Refining a minibinder against a TrmB domain protein

A tyrosine on one of the target's helices offers both an aromatic ring to lean on and a hydroxyl to hydrogen-bond with, beside strands rich in valine and isoleucine. The target is a transcription regulator TrmB N-terminal domain-containing protein from the DPANN group.

Target sequence: MVKEILKNLGLTTNEVEVYLTLLNKGELSVNEIGMKSGLHRQVCYDALDRLLEKGFVSYILKDGKKFFKALTPEKILDYLEEKKQEFANILPQLNKMFLVEKEDTEVDVIKGKNILRTMLNDTIKTLIEKKDTLYVLGVEEEKYLEADRIAIKQYINKLQKYKLKEKLLAKESAKTFFEGSQSEYRLIPDKFFNPNPTHIYGDKVSIIIWGRPNYCIIIKNKQVADSYRKYFQMLWNMAKKRIRKKTF

Starting binder: MNDKDRKKAIEVIEEIKKELPSDDEDQQPIIEALVPQLLPLAALAGPNAAPIIRKIFDKFKRQ

The predicted pose of the binder on its target:
């Protein structure tokens, strides 16, 4: 829904109504905007001021009266890029403010609809930095797609772009596999399969627990990661190679 | 992992789990699902596993 997306980008309901009115109806005075949008005159002025500040609308003067128009929708992309750059400029300062415990172990718990995006981005960064392979215990690709199809597509593209390797253990009854990456699947008996997967990469272990909401526990500790890698290797050595089938 | 090592790993995890408040119904299913996921840590990391498992479970304490 167009209105929902615009609100999620940070426009108020009034800003969305005024912006879409101008996009649809063209160049209008404040009175005309009020009539066509159903908003009071002062509400229209407040929304127009914010839209002007963002660079989404402009105006001209005709006989001392302002007539407003929406600028090309690409101006919204320009605004988002500007905000991204402003944040990027302060990111080093925010990272310095982030405190790290003196202990060897860092534990983060995240939950909700964005866990895969967060965890997979961290995975890609870690694999590139350490030139390492991802090991996955207990993969069911359908559950990843249900949780965040966009994040999975972006992740697969990055695996191919950076030529990153994966070794994944799925259950013998698994039907969905991602093809076209440097990803190798092996199959284990269902009795060894845990439907909540574990990802092992660099000095980190990420444990996903599927539910409402989904949880991801990210543990940074070299000894922990090495222990899970040994466990993975034990299962991998016993696992059956997959006979490739069409999957999509 | 043999049955003996698995049982010892479960015992370590369950002892630490008892330190959590048992009245949080929202978190109880997640905590229970974590137990089998922590077996490789408990079984293979040895005595160093307990402090780490405790730190993991501490993230589920209220406030």

All structures here are computed, and each outcome comes from comparing predictions, not from measurement. The binder has 63 residues, so every higher number belongs to the target.

Initially, the binder's second helix runs from target Ile209 and Tyr215 to that tyrosine, Tyr228, while its third helix covers Val107 and Val109. Each variant is made from the best design so far, called the parent, and compared with it.

Leu44→Glu + Asn48→Asp + Lys55→Tyr gives a large predicted loss. On the second helix, Glu44 forms a salt bridge with target Lys230 but gives up leucine's packing against Tyr231. On the third, Tyr55 lacks lysine's hydrogen bond to the Thr105 backbone, and position 48 still has no lasting contact. The new charge pair apparently cannot repay these losses.

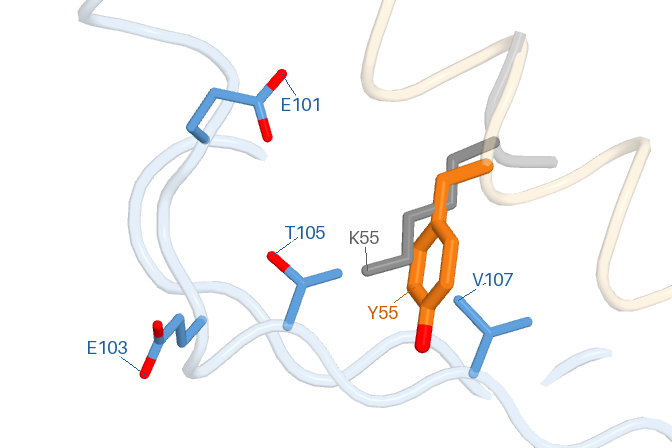
Lys55→Tyr near target Glu103, Thr105 and Val107, with the old side chain gray, the new one orange and target residues blue. Dashes in these pictures mark polar contacts in a single prediction; the discussion ignores those that don't recur across predictions.

With Lys59→Arg + Phe60→Asn, the modelled interaction gets weaker. Arg59 keeps the third helix's hydrogen bond to the target Val107 backbone, but Asn60 only grazes Val109 and Tyr215, where phenylalanine rests, and the binder shifts. A small polar amide is probably poor cover for that greasy patch.

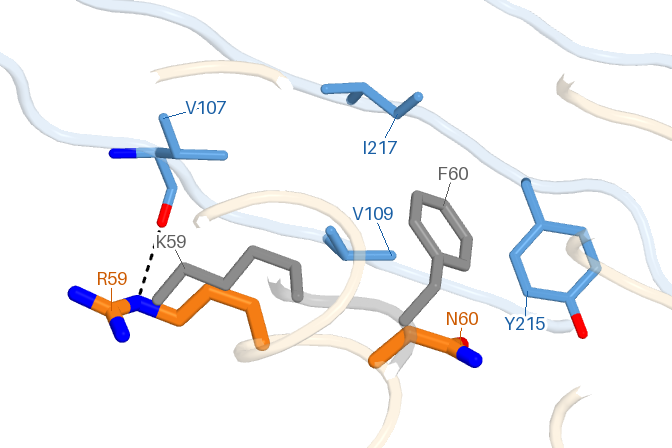
Lys59→Arg + Phe60→Asn beside target Val107, Val109 and Tyr215.

Ile30→Phe + Leu34→Tyr + Pro40→Glu + Phe60→Leu ranks lower. Tyr34 and Leu60 keep their predecessors' partners, but Phe30 loses target Ile209, and Glu40 hardly reaches Tyr228 and Tyr231, both of which proline contacts. With four edits and a shifted binder, no single cause stands out.

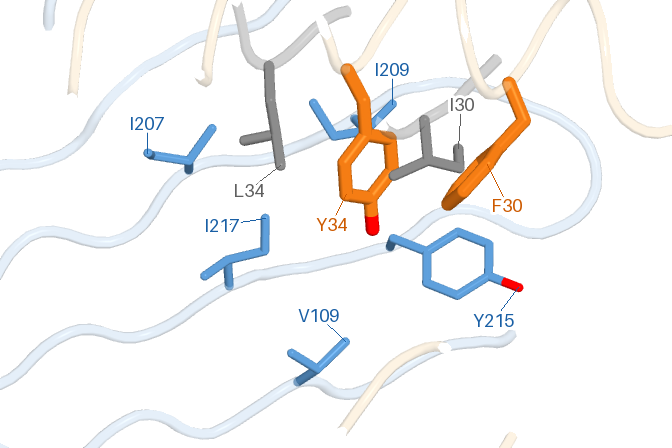
Leu34→Tyr + Ile30→Phe with target Ile209, Tyr215 and Ile217.

Ile52→Gln + Lys55→Asn makes the modelled interaction much weaker. In the parent's third helix, Ile52 lies against target Val224, and Lys55 reaches Thr105 and Val107. The variant cannot be placed reliably, so lost hydrophobic contact and shorter reach are only plausible explanations.

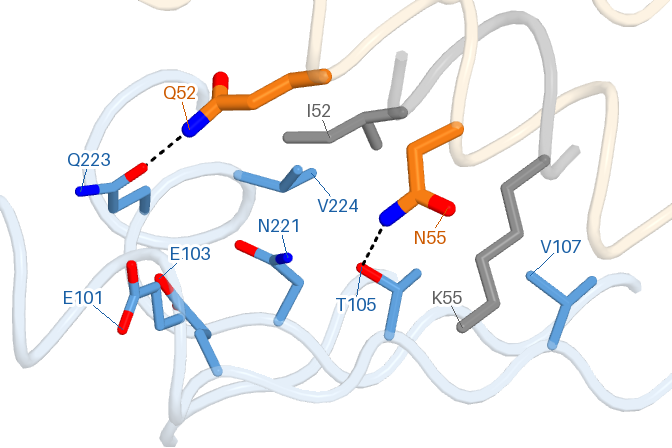
Ile52→Gln + Lys55→Asn with target Thr105, Val107 and Val224.

For Ala33→Leu + Asn48→Gln + Lys55→Tyr, the predicted loss is large. Leu33 touches target Ile209 just as alanine does, Gln48 merely brushes the surface, and the binder moves, taking Ile30 off Ile209 and Tyr215. Tyr55 again forfeits the Thr105 backbone bond. Lysine may therefore matter here, though it is never edited alone.

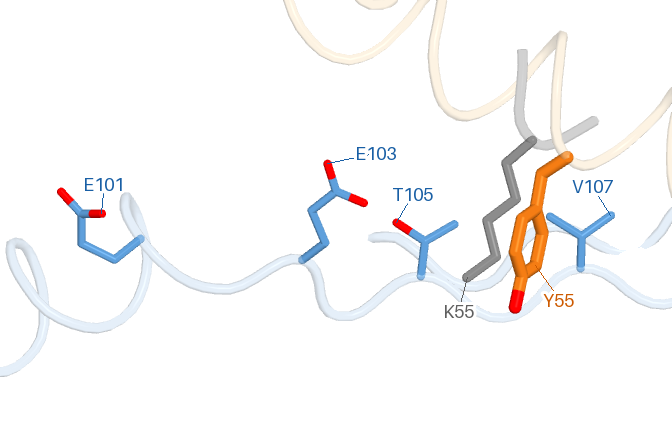
Lys55→Tyr near target Glu101, Glu103, Thr105 and Val107.

Ala33→Gln + Pro40→Leu ranks higher and becomes the parent. Gln33 retains alanine's contact with target Ile209 and adds hydrogen bonds to Asn196 and the Trp210 backbone, so its long, neutral side chain seems to suit this polar edge. Leu40 settles against Tyr231, and as the binder shifts, its Leu44 gains Tyr228. Either edit could contribute.

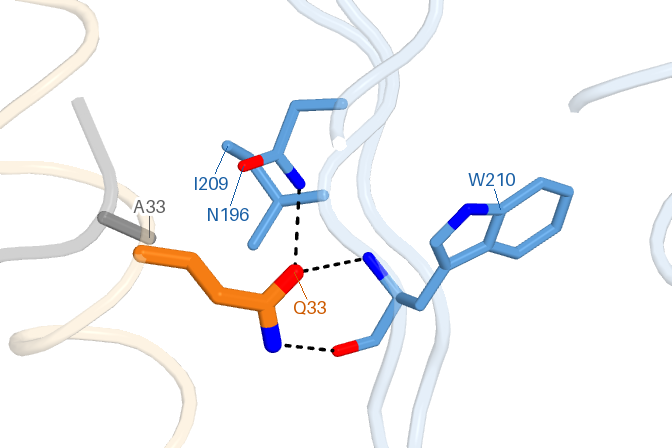
Ala33→Gln among target Asn196, Ile209 and Trp210.

Gln33→Arg + Leu41→Ala + Ile52→Val ranks far below this new parent. Arg33 keeps the bond to target Trp210 but loses Asn196 and brings its positive charge close to Lys143. Ala41 gives up most of leucine's contact with Ile219 and Tyr228, and Val52 holds Ile219 but not Thr105. Repulsion and thinner packing probably add up.

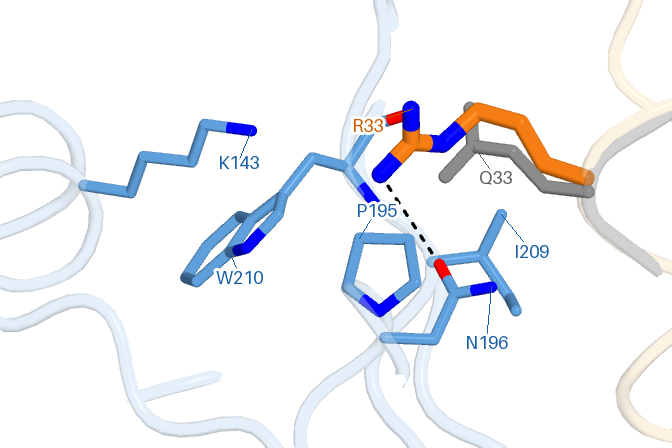
Gln33→Arg with target Lys143, Asn196 and Trp210.

Leu40→Ile + Leu41→Thr + Gln63→Lys brings a predicted loss. Position 40 trades target Tyr231 for Tyr228, while Lys63, at the binder's tail, preserves the hydrogen bonds to Val109 and Lys111. Thr41 hydrogen-bonds to Tyr228 but no longer reaches Ile219, suggesting that this position prefers a larger hydrophobic side chain.

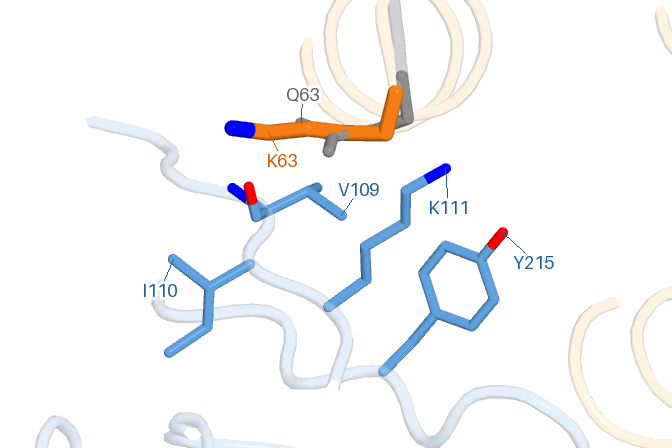
Gln63→Lys beside target Val109, Lys111 and Tyr215.

After Gln27→Glu + Ile30→Thr + Leu44→Phe, the modelled interaction is weaker. Glu27 gains a backbone hydrogen bond with target Arg212, but the smaller, more polar Thr30 lets go of Ile209 and Tyr215. Phe44 still meets Tyr228 and Tyr231, yet binder Leu40 and Leu41 lose their hold on those rings, perhaps displaced by its bulk.

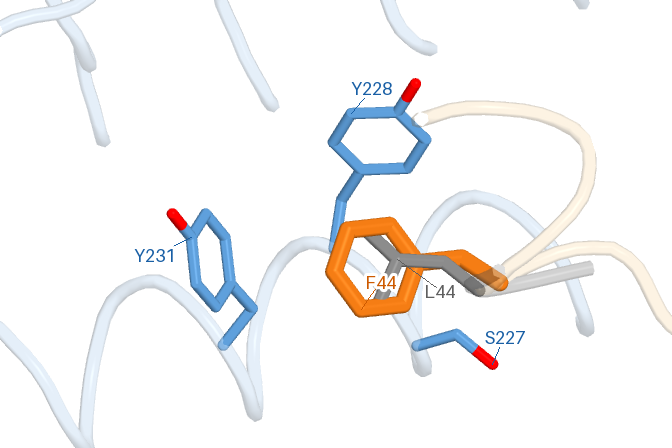
Leu44→Phe against target Ser227, Tyr228 and Tyr231.

Leu34→Gln + Ala45→Gln + Ile52→Met ranks much lower. In the parent, Leu34 skims target Ile209 and Ile217, Ala45 skims Val224, and Ile52 sits against Thr105 and Ile219. No dependable arrangement emerges for the variant, so its contacts cannot explain the result, though glutamines may fit badly over such nonpolar ground.

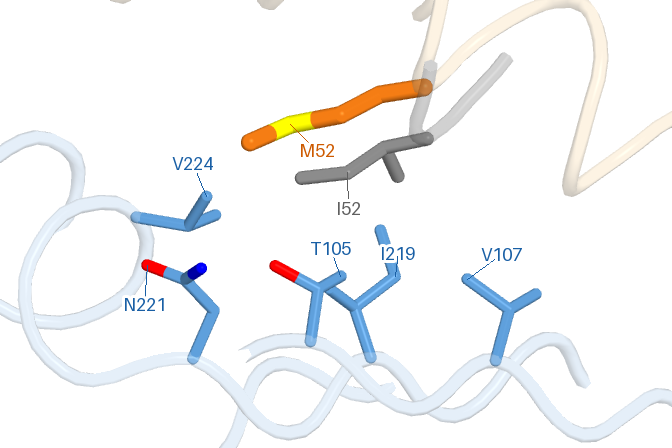
Ile52→Met with target Thr105, Val107 and Ile219.

Pro51→Lys + Gln63→Glu leaves the ranking essentially unchanged, and the parent stays. Neither residue at 51 engages the target. Glu63 replaces hydrogen bonds to target Val109 and Lys111 with a salt bridge to Lys111, apparently an even exchange.

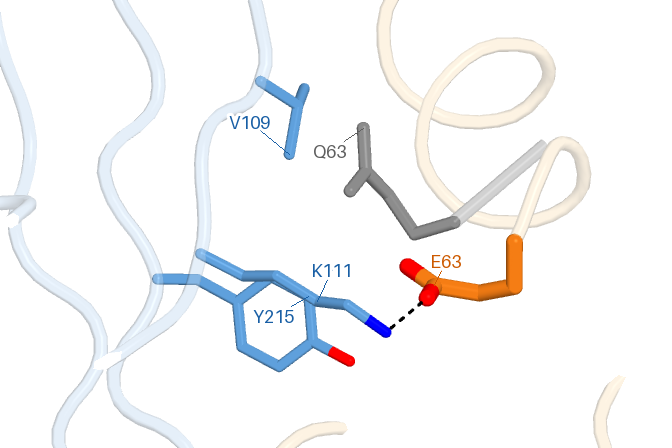
Gln63→Glu near target Val109, Lys111 and Tyr215.

With Gln37→Ile + Leu41→Ile + Asn48→Tyr, the modelled interaction gets stronger, and all three edits carry forward. Ile37 drops a hydrogen bond to target Asn194 but extends its packing to Ile209. Tyr48 swaps asparagine's bond to Gln223 for broad contact across Glu103, Asn221, Gln223 and Val224. Ile41 touches the target more lightly than leucine does, so the added coverage at 37 and 48 is the likelier source of the predicted gain.

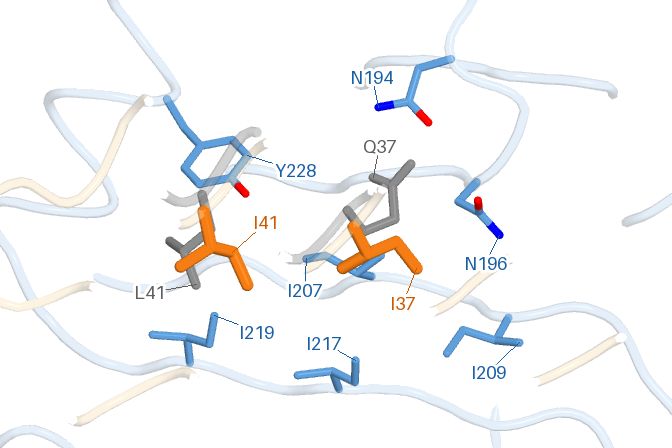
Gln37→Ile + Leu41→Ile over target Asn196, Ile207, Ile209, Ile219 and Tyr228.

Ile30→Met + Gln33→Asn + Leu44→Ile produces a large predicted loss. Met30 keeps target Tyr215 but loses Ile209. Asn33, one carbon shorter than glutamine, bonds to neither Asn196 nor Trp210, which suggests that reach matters. Ile44 stays on the tyrosines but lacks the backbone hydrogen bond to Ser227, and binder Tyr48 slips off Asn221 and Val224.

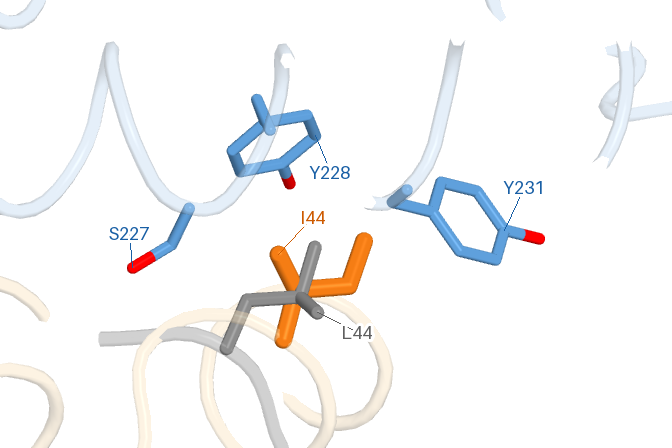
Leu44→Ile beside target Ser227, Tyr228 and Tyr231.

Asp5→Tyr + Pro21→Val + Leu40→Gln yields a predicted gain and becomes the parent. Tyr5, in the first helix, gives up a salt bridge to target Lys96, and loop position 21 has no stable contact either way. Gln40 loses leucine's contact with Tyr231 but both rests on Tyr228 and hydrogen-bonds to it. That pairing is the most visible explanation, although no variant isolates it.

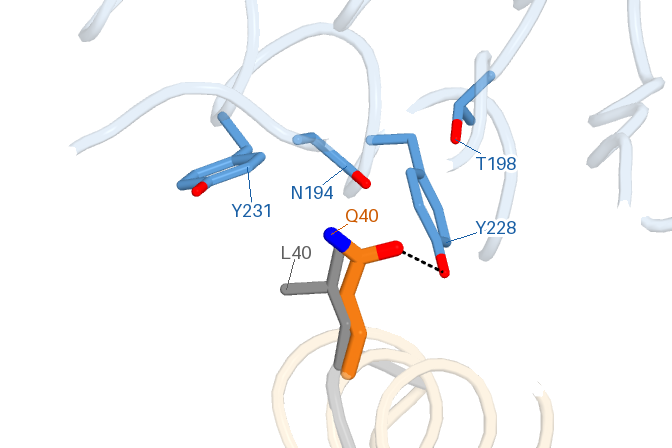
Leu40→Gln with target Asn194, Thr198, Tyr228 and Tyr231.

Gln27→Arg + Pro29→Ala + Leu39→Tyr + Ala49→Gly ranks higher, and the edits are kept. Arg27 hydrogen-bonds to target Tyr215 as glutamine does, and the other three make no lasting contact, so their own contacts do not explain the result. Elsewhere, binder Ile30 gains Gly211 and Leu34 gains Ile209, while Phe60 loses Val109 and Ile217. Removing a proline may let the second helix settle differently.

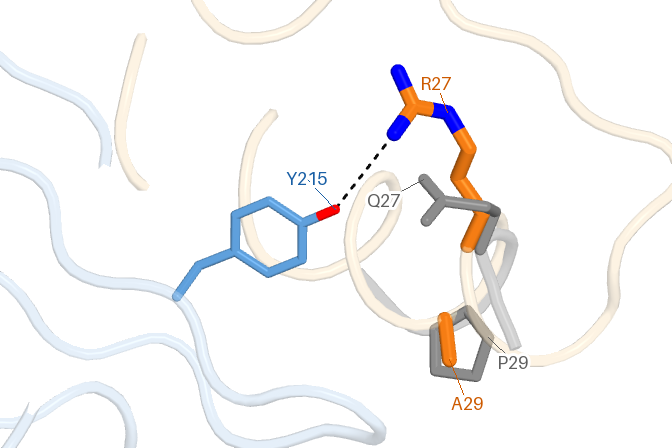
Gln27→Arg + Pro29→Ala near target Tyr215.

This variant is the best overall, ranking far above the start with a confidently predicted interface. It carries Asp5→Tyr + Pro21→Val + Gln27→Arg + Pro29→Ala + Ala33→Gln + Gln37→Ile + Leu39→Tyr + Pro40→Gln + Leu41→Ile + Asn48→Tyr + Ala49→Gly.

Final binder: MNDKYRKKAIEVIEEIKKELVSDDEDRQAIIEQLVPILYQIAALAGPYGAPIIRKIFDKFKRQ

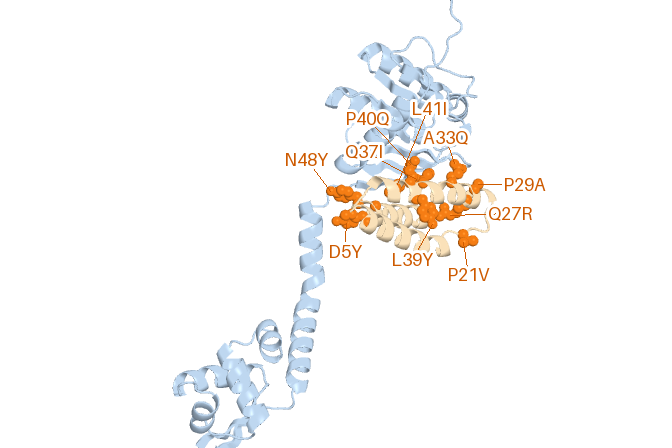
The whole final complex, with the target pale blue, the binder pale orange and side chains that differ from the start as orange spheres.

For this target, the predictions favor hydrophobic side chains over the strands: isoleucine at binder positions 30, 37, 41, 52 and 56, leucine at 34 and phenylalanine at 60. Along the target's helix, they favor leucine at 44 against Tyr228 and Tyr231, and a broad tyrosine at 48 beside Val224. Around this core, they favor polar side chains long enough to reach a partner: binder Gln33 to Asn196 and Trp210, Gln40 to Tyr228, Lys55 to Glu103 and Thr105, and Lys59 to Asp108.

Because the edits come in groups, the warnings are inferences. The predictions argue against a shorter or positively charged residue at 33, small or polar residues at 30, 41, 52 and 60, and replacing Leu44 or Lys55.